Target, an HNH endonuclease from Bacillota: MENPLHGETTEYNDNRVSLYVGQNGKCSITGEQLQISNMETHHKVSRKDGGKDEYKNLTLIILDIHKLIHAVTEEVVQKYMNKVRKFIDAKNLIKLNKLRNLVGNCELYID

Starting antibody Fv, with VH and VL each numbered sequentially: VH: QVQLQQSGADLVRPGASVKLSCTASGFTITLYAIHWVKQRPEQGLEWIGRIKAGTGKTKYAPKFQDKATLTADTSSNTAYLQLSSLTSEDTAVYYCGRLRNEPSWGQGTTLTVSS VL: DIVMTQSQKLMSTSVGDRVSITCKASQIINDDLAWYQQKPGQSPKPLIYLASTRNTGVPDRFTGSGSGTDFTLTINNVQSDDLADYFCLQLYRIPRTFGAGTKLELK

Folding the sequences together gives this model.
């Protein structure tokens, strides 16, 4: 996990390591094991909207959850929800919807 | 355990309206789409529509658009199906349910429309 | 509307047999297919969702397979308790649509 991203701040990279430890190496939404190939560091409040690299504004998630946070069309939502469907219960959906709200997207539901 | 409890059997006259209820336990309907299905022996299972209980937004099958009204009351954790201008064609068993992951259906409500 | 066709309306079997019930969608629905069991006087009981994932409590002798347009519910080692109607349901597009059902009965 100790692979600093090129062009990012020391705070950002330090907080990535701390999040990994604090999340027990798991996606904060699904609880799935994070791997280098599928791990994303997500800003809860985007940098565009003034979000900073502090610990409380970052979370580690799998790529499919990152896609769901930003998905705006029914087809894209359906595609990525299908990929993670077995990991999305009401508890995890609430967490996902909090992240979606922070980036200005509508809440998702369990069909 | 996830459970959907439906209102009891009802006998109504043609031309009347009826409101069938579906109360959830073991989950909060606010995060779910609740679906309604009609079953008659010779016509099988027909999807009526669904409601996103948290927002009240609905979708209906075209044949039910002028027959059915779906509502939800999140404070009582209950979804409702209202059927209007009843005819003998509305005699059926009506189910509510969650249809995707780990689906769960109610026990059904028998509606009889008879003069 | 997506039409779900179960070409086998009635199937006769014996206890211990392996049976396969088919369902065909009129267009690609990926894996958005569920299977249901219904006995006389009872509500439909969910068996399979996402084409192949068993509901909790469903015996592993029930298996679902297929994707796209062609789907199969296979019952291994049929028990007398398995004699029922079986329906498929597509969840890909609104309106949701059901197959007409396949009745499984004892020879």
């Amino acid at each position: 996990m100790e692979n600093p991203l090129h062009g990012e701040t020391t705070e950002y990279n330090d907080n990535r390591v701390s999040l990994y430890v604090g999340q027990n190496g798991k996606c904060s939404i699904t609880g799935e094991q994070l791997q280098i190939s599928n791990m994303e560091t997500h800003h809860k409040v985007s940098r565009k909207d003034g979000g900073k690299d502090e610990y409380k504004n970052l979370t580690l998630i799998i790529l499919d959850i990152h896609k769901l946070i930003h998905a705006v069309t029914e087809e894209v939502v359906q595609k990525y929800m299908n990929k993670v469907r077995k990991f999305i219960d009401a508890k995890n959906l609430i967490k996902l919807n909090k992240l979606r709200n922070l980036v200005g997207n509508c809440e998702l539901y369990i069909d | 355990q996830v459970q959907l409890q439906q209102s009891g059997a009802d006998l109504v006259r043609p031309g009347a309206s009826v409101k069938l209820s579906c109360t959830a336990s073991g989950f909060t309907i606010t995060l779910y789409a609740i679906h309604w299905v009609k079953q008659r022996p010779e016509q099988g299972l027909e999807w009526i529509g669904r409601i996103k209980a948290g927002t009240g937004k609905t979708k209906y099958a075209p044949k039910f658009q002028d027959k059915a009204t779906l509502t939800a009351d999140t404070s009582s954790n209950t979804a409702y199906l209202q059927l209007s201008s009843l005819t003998s064609e509305d005699t059926a068993v009506y189910y509510c349910g969650r249809l995707r992951n780990e689906p769960s259906w109610g026990q059904g409500t028998t509606l009889t429309v008879s003069s | 509307d997506i039409v779900m066709t179960q070409s086998q309306k009635l199937m006769s079997t014996s206890v211990g047999d392996r049976v396969s019930i088919t369902c065909k969608a009129s267009q690609i629905i990926n894996d958005d297919l569920a299977w249901y069991q219904q006995k006389p006087g009872q509500s439909p009981k969910p068996l399979i969702y996402l084409a192949s994932t068993r509901n909790t409590g469903v015996p592993d002798r029930f298996t679902g397979s297929g994707s796209g347009t062609d789907f199969t519910l296979t019952i291994n080692n049929v028990q007398s308790d398995d004699l029922a109607d079986y329906f498929c349901l597509q969840l890909y597009r609104i309106p949701r649509t059901f197959g007409a059902g396949t009745k499984l009965e004892l020879k």

All structures and binding effects here are predicted by computation, not measured in the laboratory.

## Variant 1

VH K52Q replaces a CDR-H2 lysine that rests against target Y109. The result is predicted to be a better binder than the starting design, and it becomes the parent. Glutamine keeps the same packing, so this contact seems not to need a positive charge. The contacts don't explain the gain, especially as VH R100 and VL D32 lose hydrogen bonds to the target.

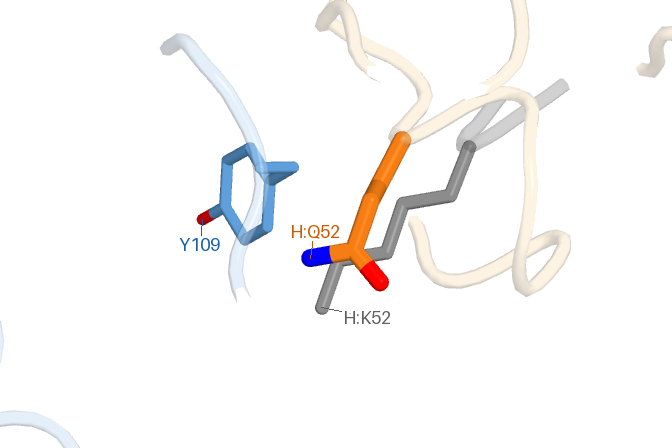
VH K52Q beside target Y109, with the old side chain gray, the new one orange and target residues blue. Dashes in these pictures mark polar contacts in a single prediction; a bond that most other predictions lack is treated as absent in the text.

## Variant 2

VH R100D reverses a charge in CDR-H3, where arginine forms a salt bridge with target D111 but also lies against the positive R85. The variant shows essentially unchanged predicted binding and is not kept. The antibody docks differently, with aspartate against target Y109 and near the negative E107, perhaps trading one charge conflict for another.

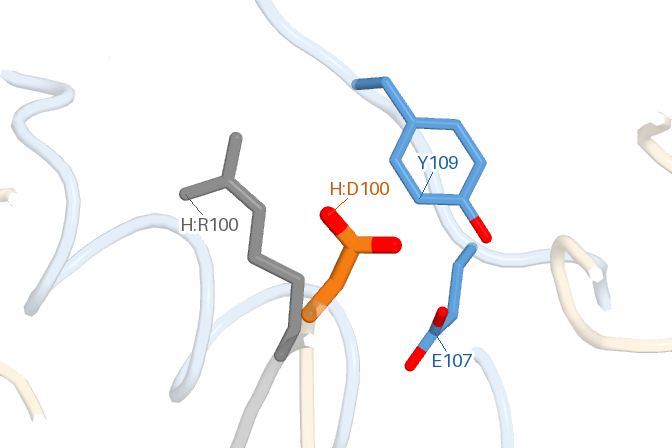
VH R100D near target E107 and Y109, with the parent overlaid on the new pose.

## Variant 3

VL D32V removes the CDR-L1 aspartate that pairs with target R85. With it, the binder is expected to bind much less avidly, and the parent stays. No reliable docking emerges. Valine can neither balance a charge nor accept a side-chain hydrogen bond, which probably matters on this polar helix face.

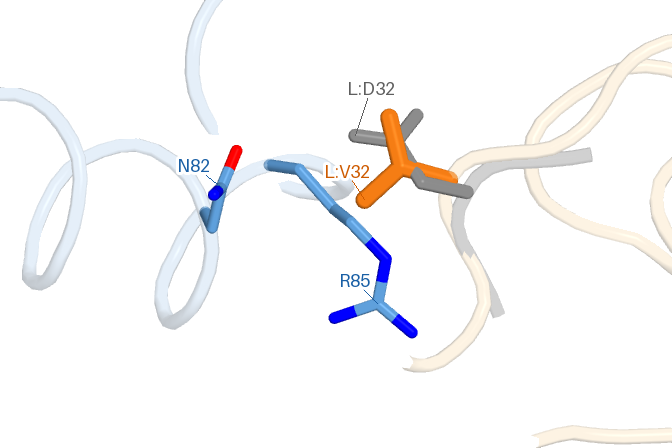
VL D32V with target N82 and R85.

## Variant 4

VL Y92F takes the hydroxyl off a CDR-L3 tyrosine whose backbone hydrogen-bonds to target Q78. Predicted binding comes out level with the parent, which is retained. Phenylalanine makes no persistent contact, while VH N101 gains a hydrogen bond to the backbone of target I88. The hydroxyl appears dispensable.

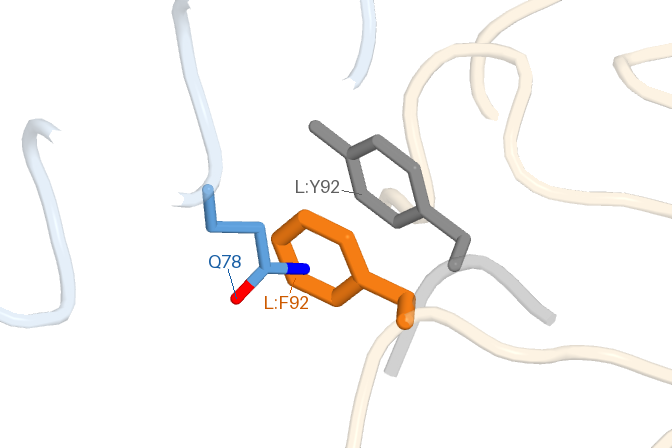
VL Y92F beside target Q78.

## Variant 5

Here VH Y32T, A33L, R100L and N101D come together. In the parent, Y32 and A33 hold target Y109 to D111, R100 pairs with D111, and N101 bonds to the R85 backbone. Predicted binding falls sharply, so the set is dropped.

The antibody shifts: VH T32 and L33 move toward target E107, L100 and D101 meet I94, and D101 pairs with K98. VH L31 loses target A90 and I94. The new contacts apparently cannot replace the original hold on the target's C-terminal tail.

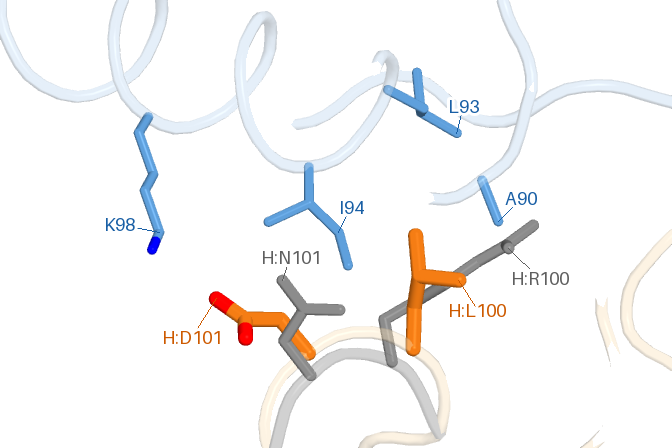
VH R100L and N101D near target A90, L93, I94 and K98, with the parent overlaid on the new pose.

## Variant 6

VH L31I, A33W and R50I join VL T53E. The leucine covers target A90, L93 and I94, the alanine lies along the tail, the arginine binds Y109 and D111, and the threonine grazes K86. This is predicted to be a poorer binder than the parent and is set aside.

Tryptophan preserves the alanine's contacts, and VL E53 gains a salt bridge to target K86. But VH I31 misses I94, and I50 cannot pair with D111. Either loss could contribute.

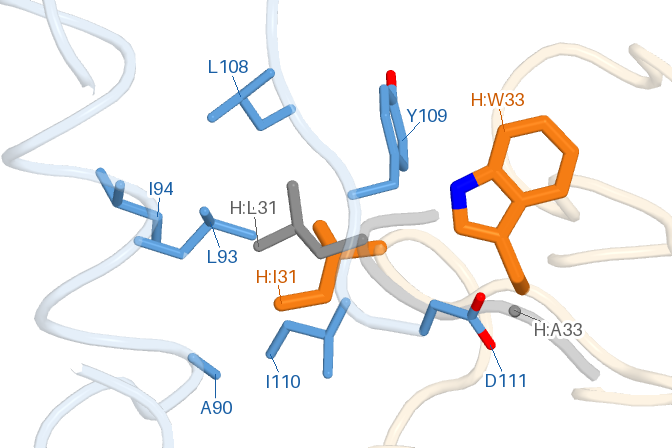
VH L31I and A33W with target A90, L93, I94 and L108 to D111.

## Variant 7

VH A33H accompanies VL D31E, Y49S and L91A. Only the alanine has steady contacts, packing against target Y109 and D111 and bonding backbone to backbone with I110. The variant shows better predicted binding, and the whole set carries forward.

Histidine keeps those contacts and adds a hydrogen bond to D111. VH L99 and R100 gain backbone bonds to D111, and R100 leaves target R85. Of the new VL residues, only A91 reaches the target, brushing Q78. A firmer hold on the tail and less repulsion are plausible reasons, though no mutation is isolated.

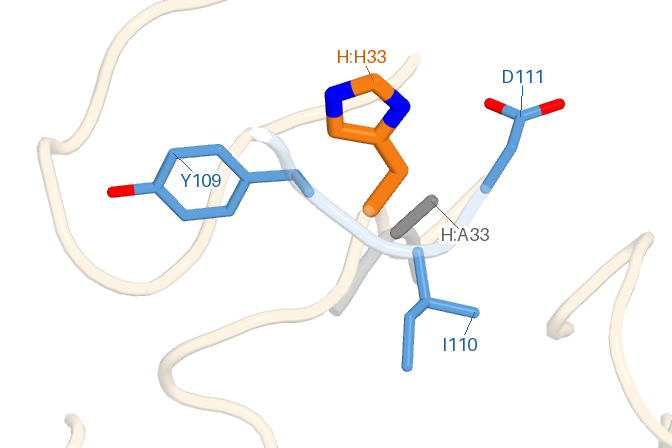
VH A33H against target Y109, I110 and D111.

## Variant 8

The mutations are VH Y32I and R100L with VL D32T and L50Y. The old VH residues hold target I110, D111 and N82, while the VL pair contacts N82 and R85. The binder is predicted to bind far less avidly, and the parent stands. No dependable complex is modelled, possibly because tail and helix contacts are disturbed together.

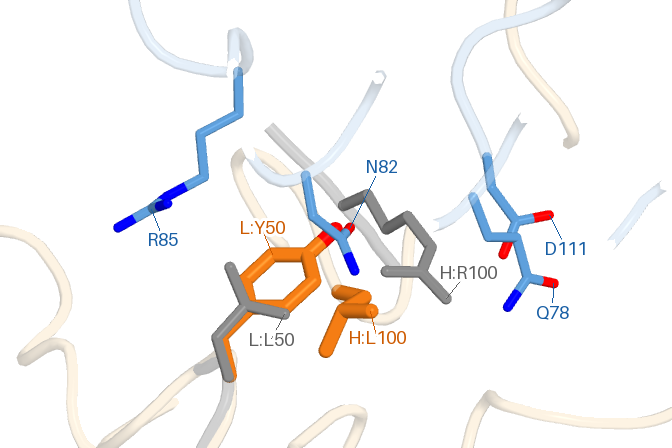
VH R100L and VL L50Y, overlaid on the parent's pose, near target Q78, N82, R85 and D111.

## Variant 9

VH T30H, L31H and T55Q are combined with VL D32T. Both threonines skim target Y109, the leucine covers the A90 patch, and the aspartate hydrogen-bonds to N82. The predicted result is a large loss, and the variant is discarded.

VH Q55 gains packing and a backbone hydrogen bond with Y109, but H31 loses A90, VL T32 keeps only glancing contact, and VH R100 loses its salt bridge to D111. Polar histidine probably suits the hydrophobic patch less well, though it may share the blame.

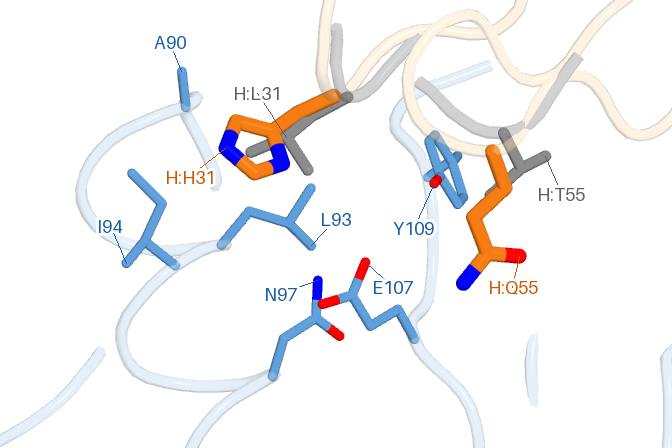
VH L31H and T55Q near target A90, L93, I94 and Y109.

## Variant 10

VH L31W, Q52Y and R100K come with VL T53W. The original residues contact the target's A90 patch, Y109, D111 and R85, respectively. Predicted binding is greatly reduced, leaving the parent in place. The model finds no convincing arrangement, and the added aromatic bulk may crowd the interface.

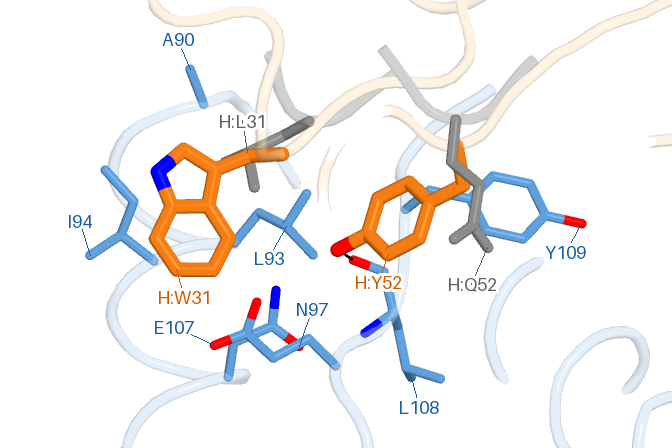
VH L31W and Q52Y near target A90, L93, I94 and Y109.

## Variant 11

VH Y32L alone changes the CDR-H1 tyrosine lying against target I110. It is expected to be a much poorer binder and is not kept. Leucine still touches I110, and neighbors gain some tail contacts, but VH L31 loses A90, and VH L99 and R100 lose their backbone bonds to D111. Hydrophobicity alone seems insufficient: the tyrosine may help seat the surrounding loops.

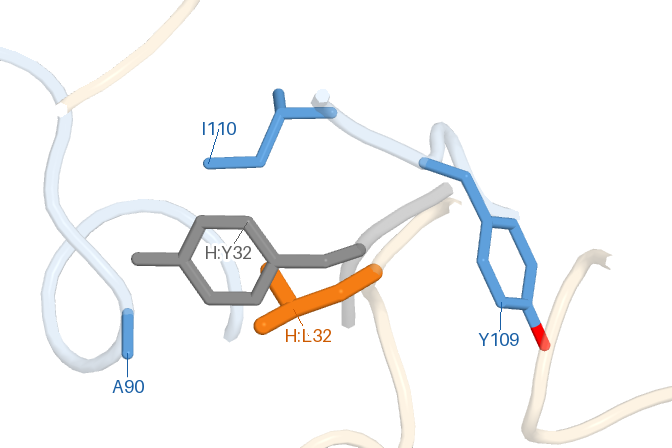
VH Y32L with target A90, Y109 and I110.

## Variant 12

VH T30F, L31V and L99R are paired with VL L50W. The threonine is marginal to target Y109, while the leucines contact the A90 patch, the D111 backbone, and N82 and R85, respectively. The variant shows far poorer predicted binding and is dropped. With no credible docking the cause is uncertain, but valine shortens the reach to the patch while the other substitutions add bulk.

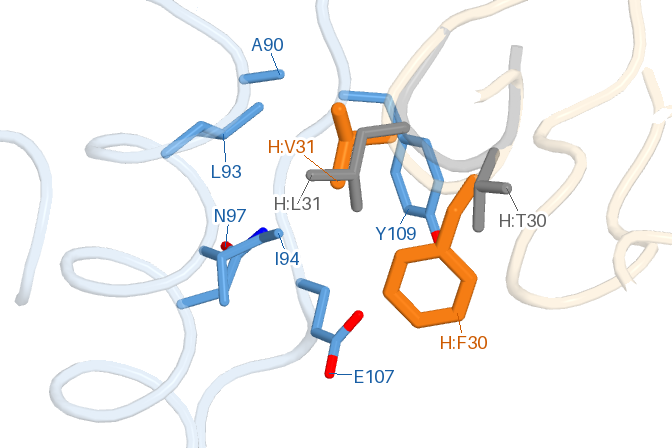
VH L31V and T30F near target A90, L93, I94 and Y109.

## Variant 13

VH R100D returns, now with VH E102P and VL N55D and Y92N. The arginine binds target N82 and D111, the tyrosine's backbone binds Q78, and the others make no lasting contact. The binder is predicted to bind more avidly, and this becomes the parent.

VH D100 forms a salt bridge with target R85 and keeps the backbone bond to D111. The VL N92 backbone reaches both Q78 and N82, and VH K59 pairs with target E74. VH P102 and VL D55 stay out of contact. R100D alone was neutral in an earlier parent, so any benefit probably depends on context, perhaps including proline stiffening CDR-H3.

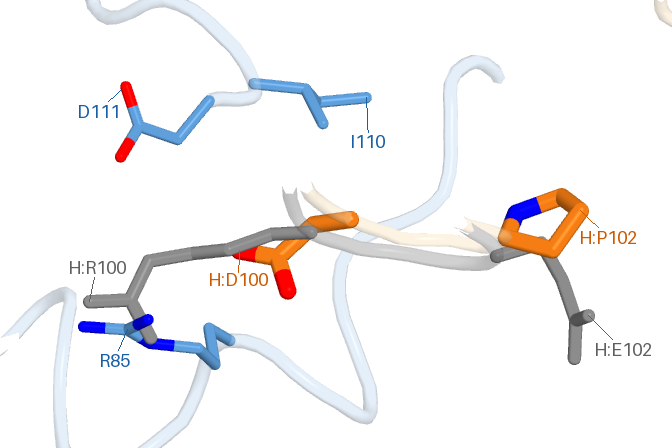
VH R100D and E102P near target R85, I110 and D111, with the parent overlaid on the new pose.

## Variant 14

VH Y32M and L99V go with VL N92D and R96P. The old VH residues touch target I110 and D111, the asparagine's backbone binds Q78 and N82, and the arginine pairs with D111. Predicted binding suffers a large loss, so the parent remains. No trustworthy complex forms in the model. Losing the tyrosine was costly by itself earlier, and proline cannot replace the salt bridge.

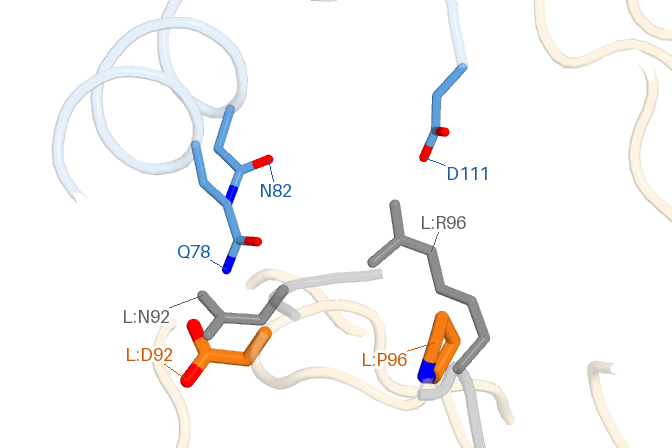
VL N92D and R96P, overlaid on the parent's pose, near target Q78, N82 and D111.

## Variant 15

VH T30I, Y32D, H33K and N101Q alter residues along target Y109 to D111, plus the asparagine that bonds to the R85 and I88 backbones. Predicted binding is much weaker, and none is kept. The docking is unresolved, but aspartate is a poor partner for hydrophobic I110, and the longer glutamine may misplace its amide.

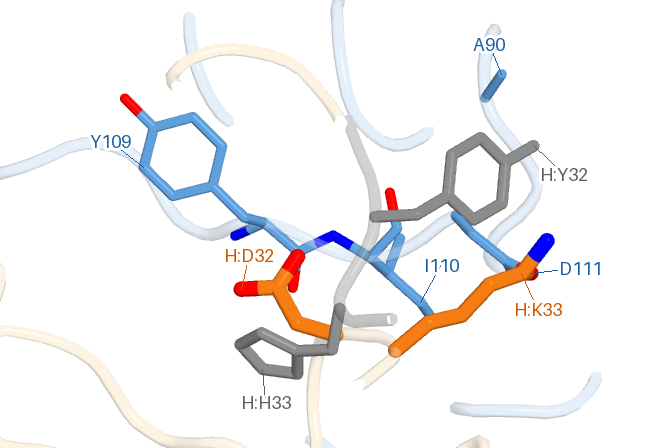
VH H33K and Y32D near target A90, Y109, I110 and D111.

## Variant 16

VH D100E comes with VL D32E, N92S and R93F. Both aspartates pair with target R85, the asparagine's backbone binds Q78 and N82, and the arginine just reaches Q78. This is modelled as a poorer binder, and the parent is retained.

Both glutamates keep their salt bridges, but the longer VH E100 also approaches the negative D111. VL S92 loses the backbone bonds, and F93 makes no stable contact. Repulsion and a looser hold on the helix could both contribute.

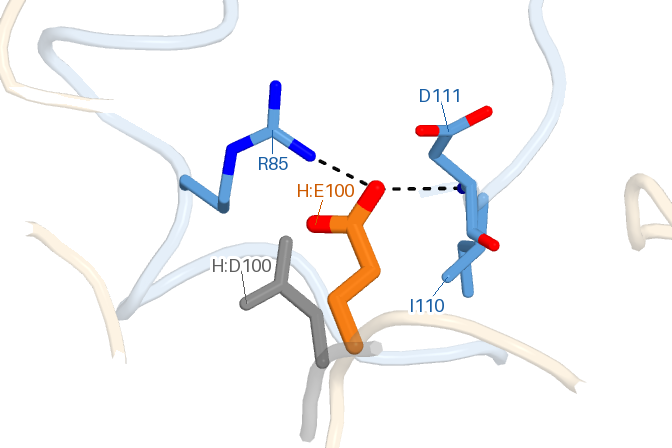
VH D100E with target R85, I110 and D111.

## Variant 17

VH Q52L, G54A, L99A and D100L replace residues beside target Y109 and those bonding to the D111 backbone, including the aspartate paired with R85. The variant shows much poorer predicted binding and is set aside. No clear binding mode appears. Leucine at 100 cannot balance R85, which is one plausible cause.

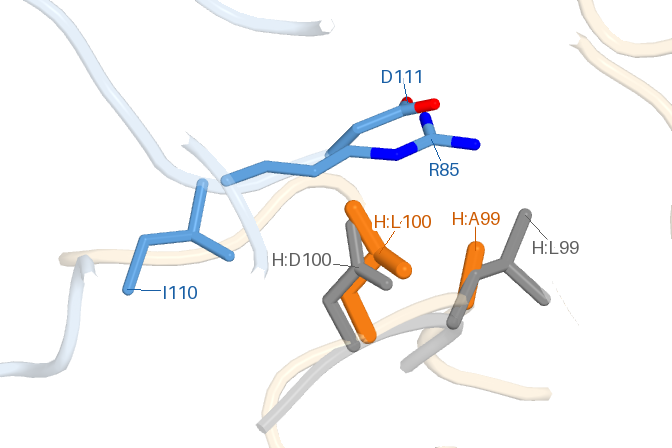
VH D100L and L99A near target R85, I110 and D111.

## Variant 18

VH L31V, Q52F and L99K are tried with VL N92S. The original residues contact the target's A90 patch, Y109, D111, and Q78 and N82, respectively. The binder is expected to bind far less avidly, so the parent stays. The model settles on no reliable placement. Valine may underfill the patch, but these mutations cannot be separated.

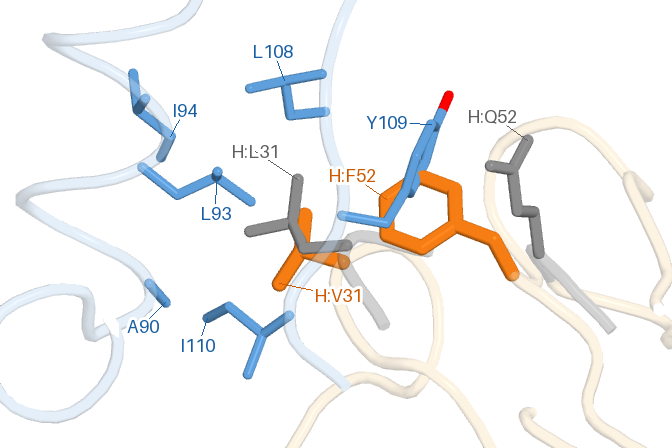
VH L31V and Q52F, overlaid on the parent's pose, near target A90, L93, I94, Y109 and I110.

## The resulting design

Variant 13 is the best overall, carrying VH A33H, K52Q, R100D and E102P and VL D31E, Y49S, N55D, L91A and Y92N. It is predicted to bind far better than the start, with moderate confidence in the modelled interface.

Final sequence: VH: QVQLQQSGADLVRPGASVKLSCTASGFTITLYHIHWVKQRPEQGLEWIGRIQAGTGKTKYAPKFQDKATLTADTSSNTAYLQLSSLTSEDTAVYYCGRLDNPPSWGQGTTLTVSS VL: DIVMTQSQKLMSTSVGDRVSITCKASQIINEDLAWYQQKPGQSPKPLISLASTRDTGVPDRFTGSGSGTDFTLTINNVQSDDLADYFCLQANRIPRTFGAGTKLELK

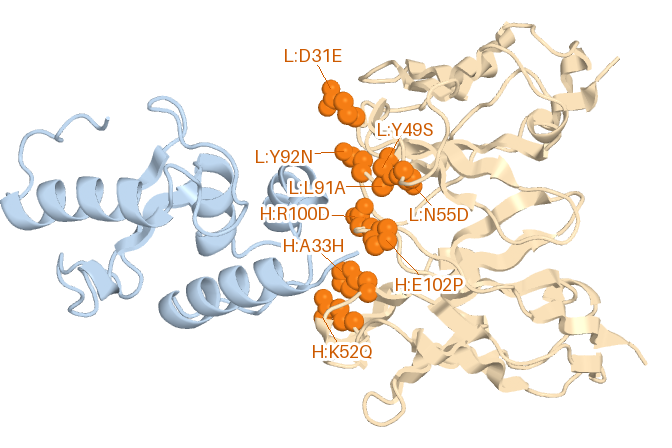
The whole final complex, with the target pale blue, the binder pale orange and side chains that differ from the start as orange spheres.

## What this target wants

The predictions favor a close hold on the target's tail, Y109 to D111. VH Q52 packs against Y109, and VH Y32 against I110. Hydrogen-bonding side chains at VH H33 and H35 and the positive VL R96 meet D111, while the backbones of VH L31, H33, L99 and D100 bond along the tail.

Nearby, the target's hydrophobic A90, L93 and I94 appear to suit leucine at VH 31. Target R85 favors short acidic partners at VL 32 and, in the right context, VH 100. VH N101 bonds to the target backbone, the VL N92 backbone holds Q78 and N82, and VH K59 pairs with E74.

The predictions argue most directly against leucine for VH Y32 and valine for VL D32, each costly alone. More tentatively, since these changes came in groups, they disfavor replacing VH L31, L99 or N101, placing leucine at VH 100, or lengthening its acid toward target D111.